The target is an MSMEG_0570 family protein from Marinobacterium.

Target sequence: MPAINFNVRWPDGSEDSCYSPSTVVRDHFKTGDTMPLAEFVSKAEVALDSASQRVEQKFGYACSSSMDQLAVIKAKAARFEASEHPEIEITHIS

Starting nanobody, numbered sequentially along the chain: QVQLQESGGGLVQAGGSLRLSCAASGNISSLNYMGWYRQAPGKEREFVAAILNRNFTDYADSVKGRFTISRDNAKNTVYLQMNSLKPEDTAVYYCASFLRGYWGQGTQVTVSS

Backbone model:
């Protein structure tokens, strides 16, 4: 099952490459999407939980990399919680 | 349904230390994602520190190495240990359950030179 990355631009213009252990993330995001911060985090949680479940079903063990990526996303999101209208852009999905 | 109450603020000289506390009450199942924010006079509220589940932590560059966020789940309390305080740390400090929108009322920290 191929791993992919989805790249995001945060409200301060910085970019990160977020890891997914499964292509299922494409069911939730597409390149060019912009959305409020809270919506991004909600969708990322659903997408990475789904990706983790697919890895677990195929290989019989939990996928910690998906949960680690979600934690990093939430930590980064905390940096912008006080911003007035924080927006996220999906800049690329590999 | 969640109430957050900060305490521990006050006046301290530069170089000193304070420990802020954030006590949570009510329906507290959302305390997995807690943070500290601050607002200086005439400035926007800014991020200071966050603590997530499994005690993952993150800090603003301006406070790294000086501030430490921690939590005591038995007391439903989050702490901010502030060491080596500087006058630019002067602000009202807010505790928040981020992503859920719960904010405390704030506690004033004043650092004199």
């Amino acid at each position: 099952m191929p791993a992919i990355n989805f790249n995001v631009r945060w409200p301060d213009g910085s970019e990160d490459s977020c890891y997914s252990p499964s292509t299922v993330v494409r069911d939730h995001f597409k390149t060019g999407d912009t959305m409020p911060l809270a919506e991004f985090v909600s969708k990322a949680e659903v997408a990475l939980d789904s990706a983790s479940q697919r890895v677990e079903q195929k290989f019989g063990y939990a996928c910690s990399s998906s949960m680690d990526q979600l934690a990093v996303i939430k930590a980064k999101a905390a940096r912008f919680e006080a911003s007035e209208h924080p927006e996220i852009e999906i800049t690329h999905i590999s | 349904q969640v109430q957050l109450q900060e305490s521990g603020g006050g006046l301290v000289q530069a170089g000193g230390s304070l420990r802020l506390s954030c006590a949570a009450s009510g329906n507290i199942s959302s305390l997995n994602y807690m943070g500290w924010y601050r607002q200086a006079p005439g400035k926007e509220r800014e991020f200071v520190a966050a603590i997530l589940n499994r005690n993952f932590t993150d800090y603003a560059d301006s406070v790294k190495g000086r501030f430490t966020i921690s939590r005591d789940n038995a007391k439903n309390t989050v702490y901010l240990q502030m060491n080596s305080l500087k006058p630019e740390d002067t602000a009202v400090y807010y505790c928040a359950s981020f992503l859920r929108g719960y904010w405390g009322q704030g506690t004033q920290v004043t650092v004199s030179s």

All structures and changes in binding here are computed predictions, and none has been confirmed by measurement.

Is there any binding penalty from the binder swaps F56W and Y59W? None is predicted, and no bonus either. In CDR2, W56 rests on target A71 where phenylalanine rested on A75, and binder L52 also loses touch with A75. Position 59 hydrogen-bonds to target R79 through its backbone, which tryptophan does as well as tyrosine. The starting design remains the parent, the one on which the next swaps are made.

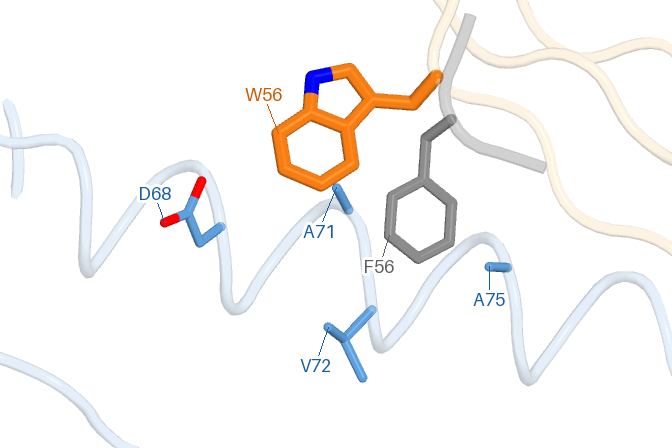
F56W near target A71 and A75, with the old side chain in gray, the new one in orange and the target's residues in blue. Dashes in these pictures mark polar contacts in a single prediction; the description keeps to bonds found in a majority of the models.

Is it true that D58W would leave binding unaffected? No, binding is predicted to drop. D58 in CDR2 forms a salt bridge with target R79, and with tryptophan there the binder finds no reliable placement. Trading a small acid for a bulky neutral ring probably removes an anchor, and the swap is discarded.

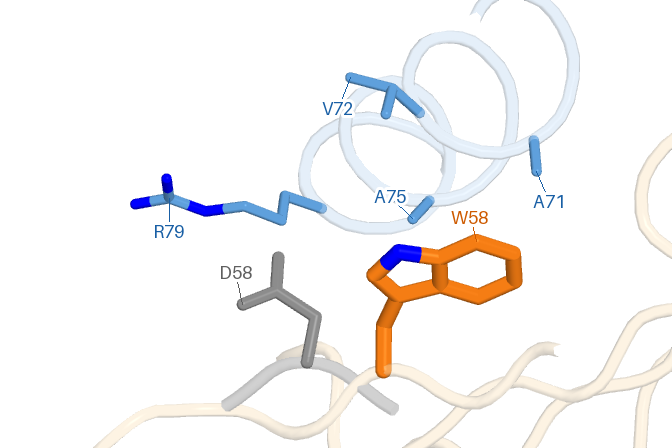
D58W with target A75 and R79.

Were the binder to carry L52I and N53D, how would it fare? Better than the parent, by prediction. In CDR2, I52 lies against target K74 and A75 just as leucine did. N53 had no lasting contact, whereas the negative D53 forms a salt bridge with K74. That pairing is a plausible source of the gain, but the swaps come together and cannot be credited separately. Both go into the new parent.

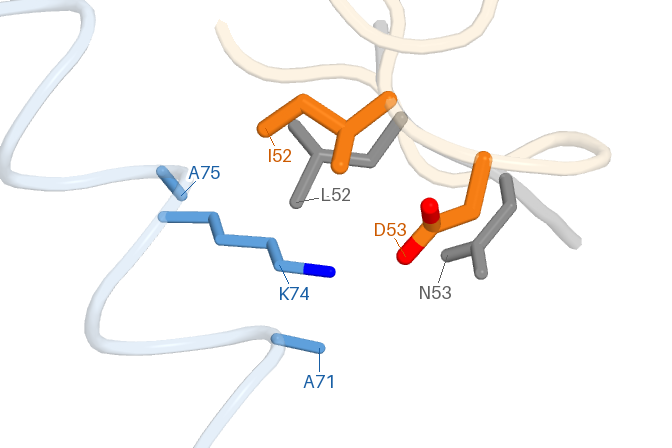
L52I and N53D with target A71, K74 and A75.

Can you tell me whether F98H compromises binding? No, predicted binding is intact. F98 in CDR3 sits against target A78 and E81, while the more polar histidine sits against A77 and hydrogen-bonds to E81. Binder L99 picks up target A38, and binder Y37 lets go of target A82. These exchanges seem to cancel, and the parent stays.

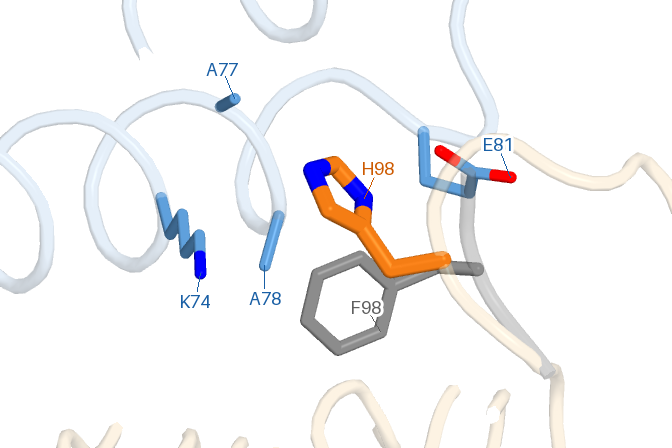
F98H with target A77, A78 and E81.

Is F98L an upgrade or a downgrade? A predicted upgrade. Leucine keeps the ring's contacts with target A78 and E81. Around it, binder L99 reaches target A38, and binder Y33 shifts its hydrogen bond from the side chain of target K74 to the backbone. A smaller nonpolar residue may let its neighbours settle more comfortably against this alanine-rich helix. L98 is carried forward.

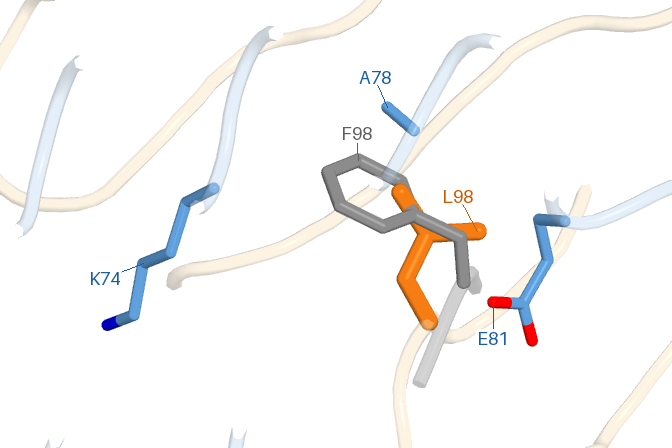
F98L with target K74, A78 and E81.

Any binding penalty from Y33N? The prediction shows neither a penalty nor a bonus. Y33 in CDR1 lies along target K74 and hydrogen-bonds to its backbone, while the short asparagine only grazes that residue. The contacts do not explain why so little is lost, but they warn us that a visible hydrogen bond can be dispensable. The parent keeps Y33.

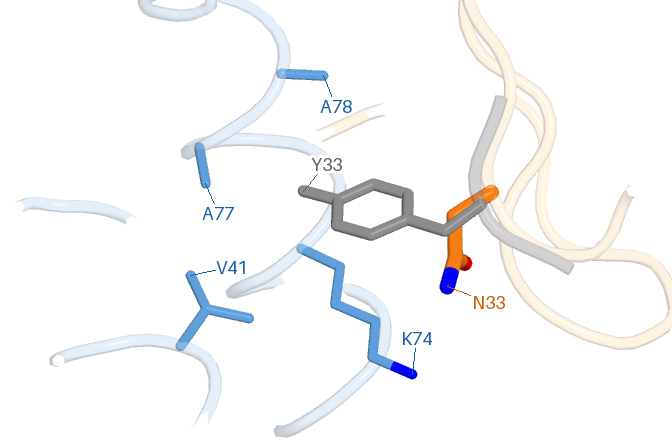
Y33N with target V41, K74, A77 and A78.

Is it true that N32D would make no difference? No, binding is predicted to rise. Neither residue at this CDR1 position holds a contact with the target. Elsewhere, binder I52 gains target A71, and binder D53 loses its salt bridge with K74. Added negative charge might suit a helix bearing K74 and R79, but the contacts offer no clear explanation. D32 joins the parent.

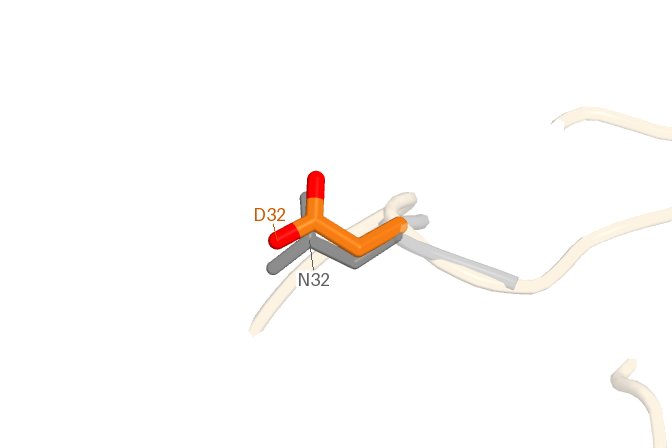
N32D, with no target residue close enough to be drawn.

How would a binder carrying Y59H and L99M compare with the parent? It is predicted to bind better. H59 preserves the backbone hydrogen bond to target R79. In CDR3, L99 touched target A38 and V41, and methionine extends this to L37, A77 and E81 while keeping the backbone hydrogen bond to E81. Its long, flexible, nonpolar chain seems suited to the patch between the target's helices, though this design cannot divide the credit. Both swaps are kept.

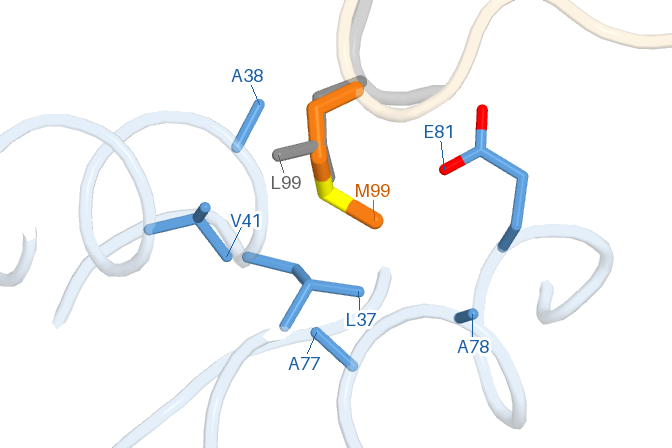
L99M with target L37, A38, V41, A77, A78 and E81.

Do F56V and S97Y compromise binding? No, it is expected to hold steady. By now F56 only brushes target A71 and A75, and valine gives up even that. At position 97 in CDR3, serine and tyrosine alike hardly reach target E81. Both positions seem to lie at the margin of the interface, and the parent is unchanged.

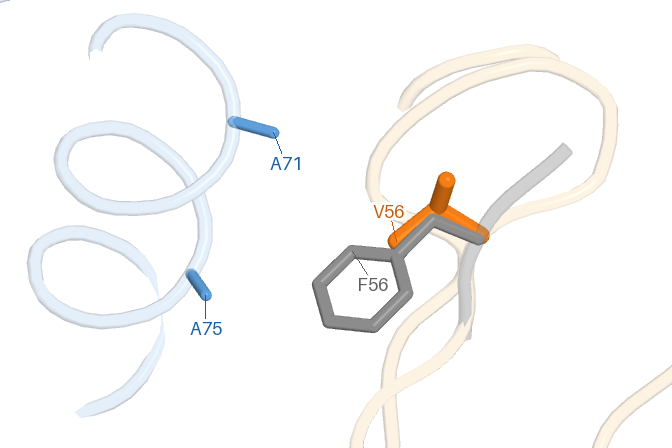
F56V with target A71 and A75.

For binding, is D53R an upgrade or a downgrade? A large predicted downgrade. D53 only skims target A71, whereas arginine rests on it and forms a salt bridge with target D68. Binder Y37 and F56 gain contacts too. However, binder Y33 and I52 both lose hydrogen bonds with target K74, and M99 loses target L37. A long positive side chain near K74 may unsettle the central contacts at a cost the new bridge cannot repay. D53 stays.

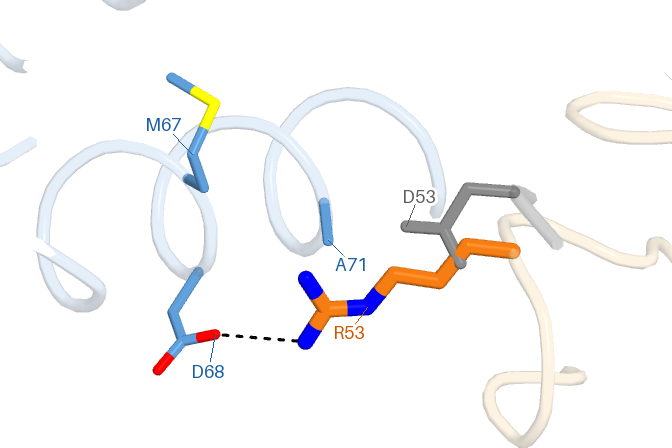
D53R with target M67, D68 and A71.

Is there a penalty for combining F56Y with D58W? Yes, a heavy one is predicted. Y56 goes beyond phenylalanine's light touch, resting on target A71 and hydrogen-bonding to D68, and binder D53 regains its bridge to K74. But W58 replaces the salt bridge to target R79 with a contact on A75, and the backbone hydrogen bonds from binder I52 to K74 and H59 to R79 disappear. Since D58W also hurt alone, it is the likelier cause. Neither swap is kept.

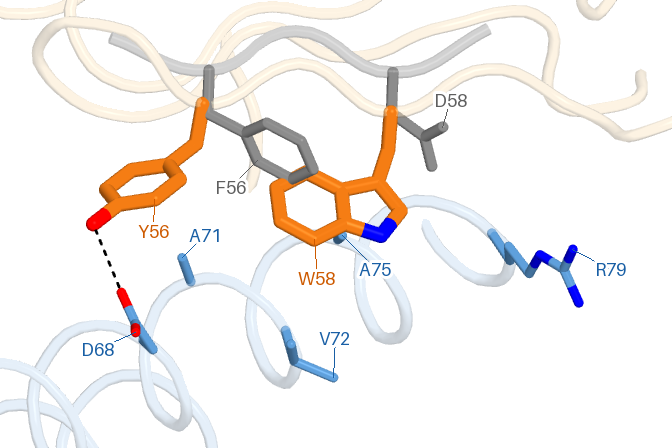
D58W and F56Y with target D68, A71, A75 and R79.

Would Y33L and I52P leave binding unaffected? No, predicted binding falls sharply. In the parent, both positions lie against target K74 and hydrogen-bond with it, and I52 also covers A71 and A75. The variant has no dependable modelled position on the target. Leucine lacks tyrosine's hydroxyl, and proline stiffens the backbone and removes its amide hydrogen. The earlier tolerance of N33 casts suspicion on proline without proving the case. The parent stands.

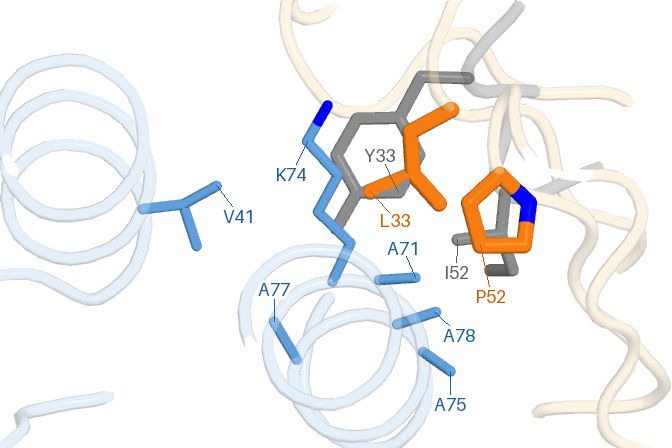
I52P and Y33L with target A71, K74 and A75.

Were the binder to carry F56Y alone, how would it fare? Likely on par with the parent. Phenylalanine lightly touches target A71 and A75, and tyrosine just grazes A75, with no hydrogen bond to D68 this time. This supports blaming D58W for the earlier pair's predicted loss. F56 remains.

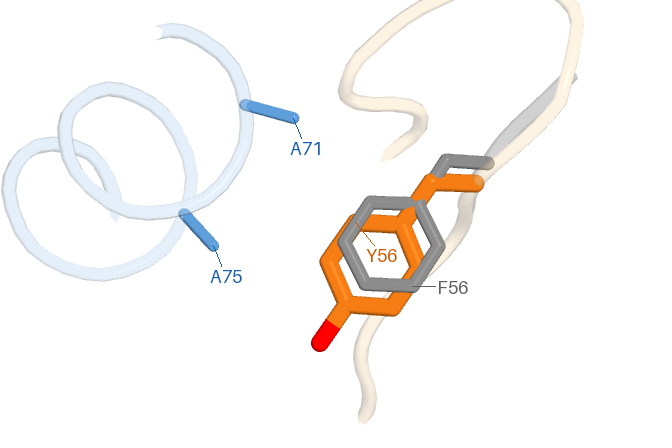
F56Y with target A71 and A75.

Can you tell whether I52V and M99L compromise binding? Yes, severely, according to the prediction. V52 still covers target A71, K74 and A75 but lacks the backbone hydrogen bond to K74. L99 retains only V41 from methionine's broad patch and loses the hydrogen bond to E81, while binder W103 leaves target A82. New salt bridges, from binder D53 to K74 and binder R54 to target D68, apparently cannot make up for this. Either swap could be responsible, and both are dropped.

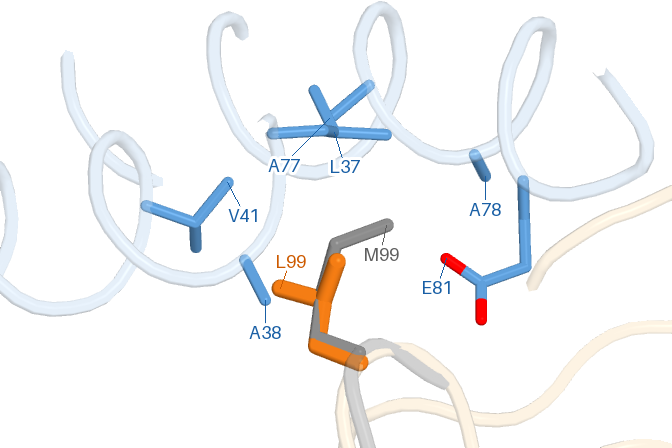
M99L with target L37, A38, V41, A77, A78 and E81.

Is M99A an upgrade or a downgrade? A downgrade, as modelled. Alanine holds none of methionine's contacts with target L37, A38, V41, A77 and E81. Binder W103 also comes away from E81 and A82, and I52 loses its hydrogen bond to K74, although binder Y33, Y37 and L98 find extra contacts. This lone swap suggests that the reach of M99 helps seat the whole interface, and methionine stays.

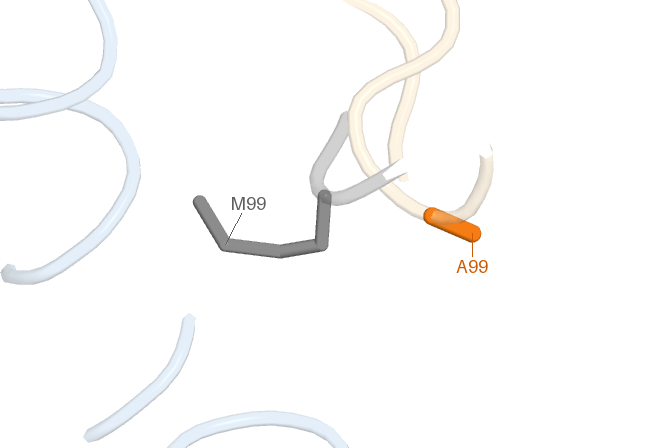
M99A, with the old binder laid onto the new pose and no target residue close enough to be drawn.

Any penalty from D58R together with L98H? Yes, the predicted penalty is large. The parent's D58 pairs with target R79 and its L98 leans on target E81, but the variant cannot be placed with any certainty. Arginine would face R79 with a like charge, turning attraction into repulsion. Histidine at 98 was tolerated in an earlier parent, so the charge reversal is the stronger suspect, though it is not tried alone. Neither is adopted.

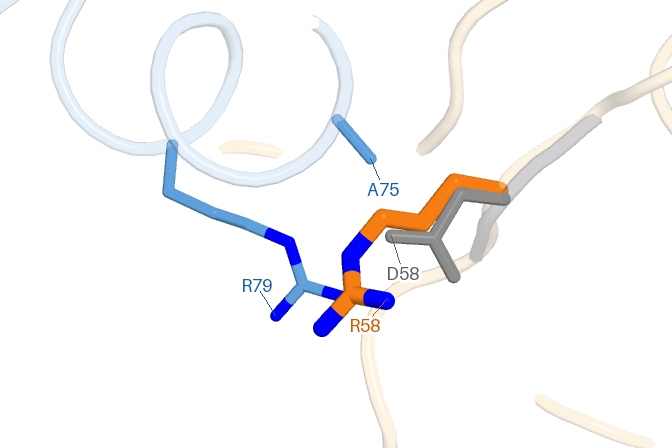
D58R with target A75 and R79, the variant laid onto the earlier design's pose.

Is it true that R100A would leave binding unaffected? Yes, the prediction is essentially unchanged. Neither arginine nor alanine at this CDR3 position keeps in touch with the target, so the long charged side chain appears to add little. The parent retains R100.

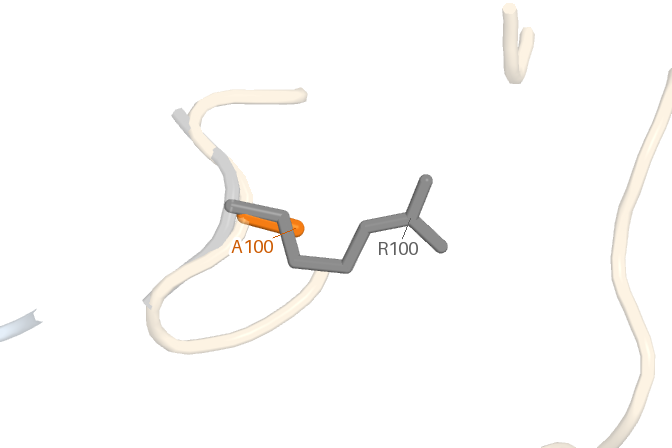
R100A, with no target residue close enough to be drawn.

And with R100H, how would the binder fare? Likely worse than the parent. Histidine makes no lasting target contact either, yet the neighbouring M99 loses target L37 and A38, and I52 loses its hydrogen bond to K74. Binder Y33, Y37 and L98 gain contacts. Since alanine was harmless, the missing charge is an unlikely cause, and the ring may instead disturb how the loop presents M99. The swap is set aside.

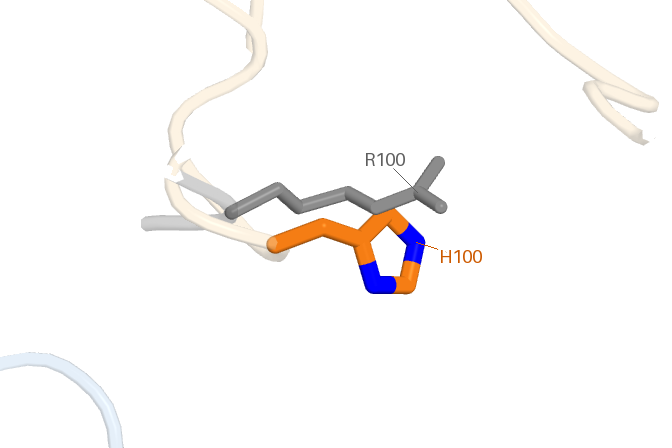
R100H, with no target residue close enough to be drawn.

Does Y33W compromise binding? Yes, by a wide predicted margin. Tryptophan keeps tyrosine's contact and backbone hydrogen bond with target K74 and adds target V41. Binder Y37, F56 and L98 also gain contacts, while I52 loses its hydrogen bond to K74. The contacts alone hardly account for so large a drop. Because small asparagine was tolerated, excess bulk is a reasonable guess. Y33 stays.

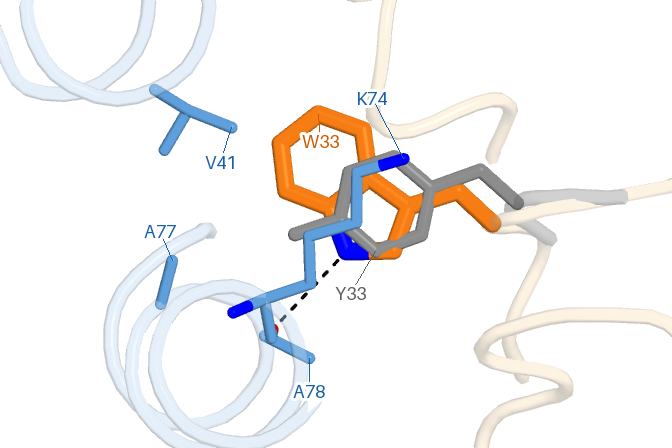
Y33W with target V41, K74, A77 and A78.

The best design overall carries N32D, L52I, N53D, Y59H, F98L and L99M. It is predicted to bind far better than the starting nanobody, and its interface is modelled with confidence.

Final sequence: QVQLQESGGGLVQAGGSLRLSCAASGNISSLDYMGWYRQAPGKEREFVAAIIDRNFTDHADSVKGRFTISRDNAKNTVYLQMNSLKPEDTAVYYCASLMRGYWGQGTQVTVSS

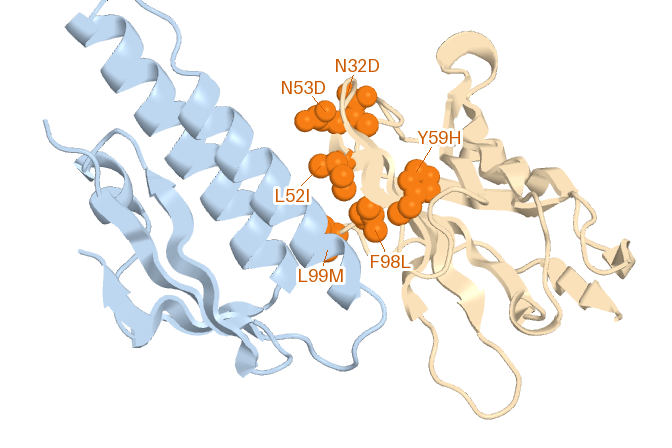
The whole final complex, with the target in pale blue, the binder in pale orange and the side chains that differ from the start as orange spheres.

So what does this target want from a binder? The predictions favor nonpolar cover of its helical face from A71 to A82, with an acid at binder position 58 to meet target R79. They favor a long, flexible methionine at binder 99, reaching target L37, A38, V41 and A77 and hydrogen-bonding through its backbone to E81. Leucine is preferred to phenylalanine at binder 98, and the best design uses isoleucine at 52 to cover target A71, K74 and A75. Aspartate is favored at binder 32 and preferred to arginine at 53, though neither aspartate holds a steady contact in the end.

The binder's framework supports all this throughout, with Y37, R45, F47 and W103 lying against the target's A78 to A82 stretch, although these residues are never varied. Binder 59 works through its backbone, and 56 and 97 appear forgiving.

The predictions argue against giving up D58, shortening M99, or placing tryptophan at 33, arginine at 53 or histidine at 100. Proline at 52 is also suspect. Extra contacts are no guarantee, since several designs gain some while losing hydrogen bonds to target K74, and are predicted to bind worse.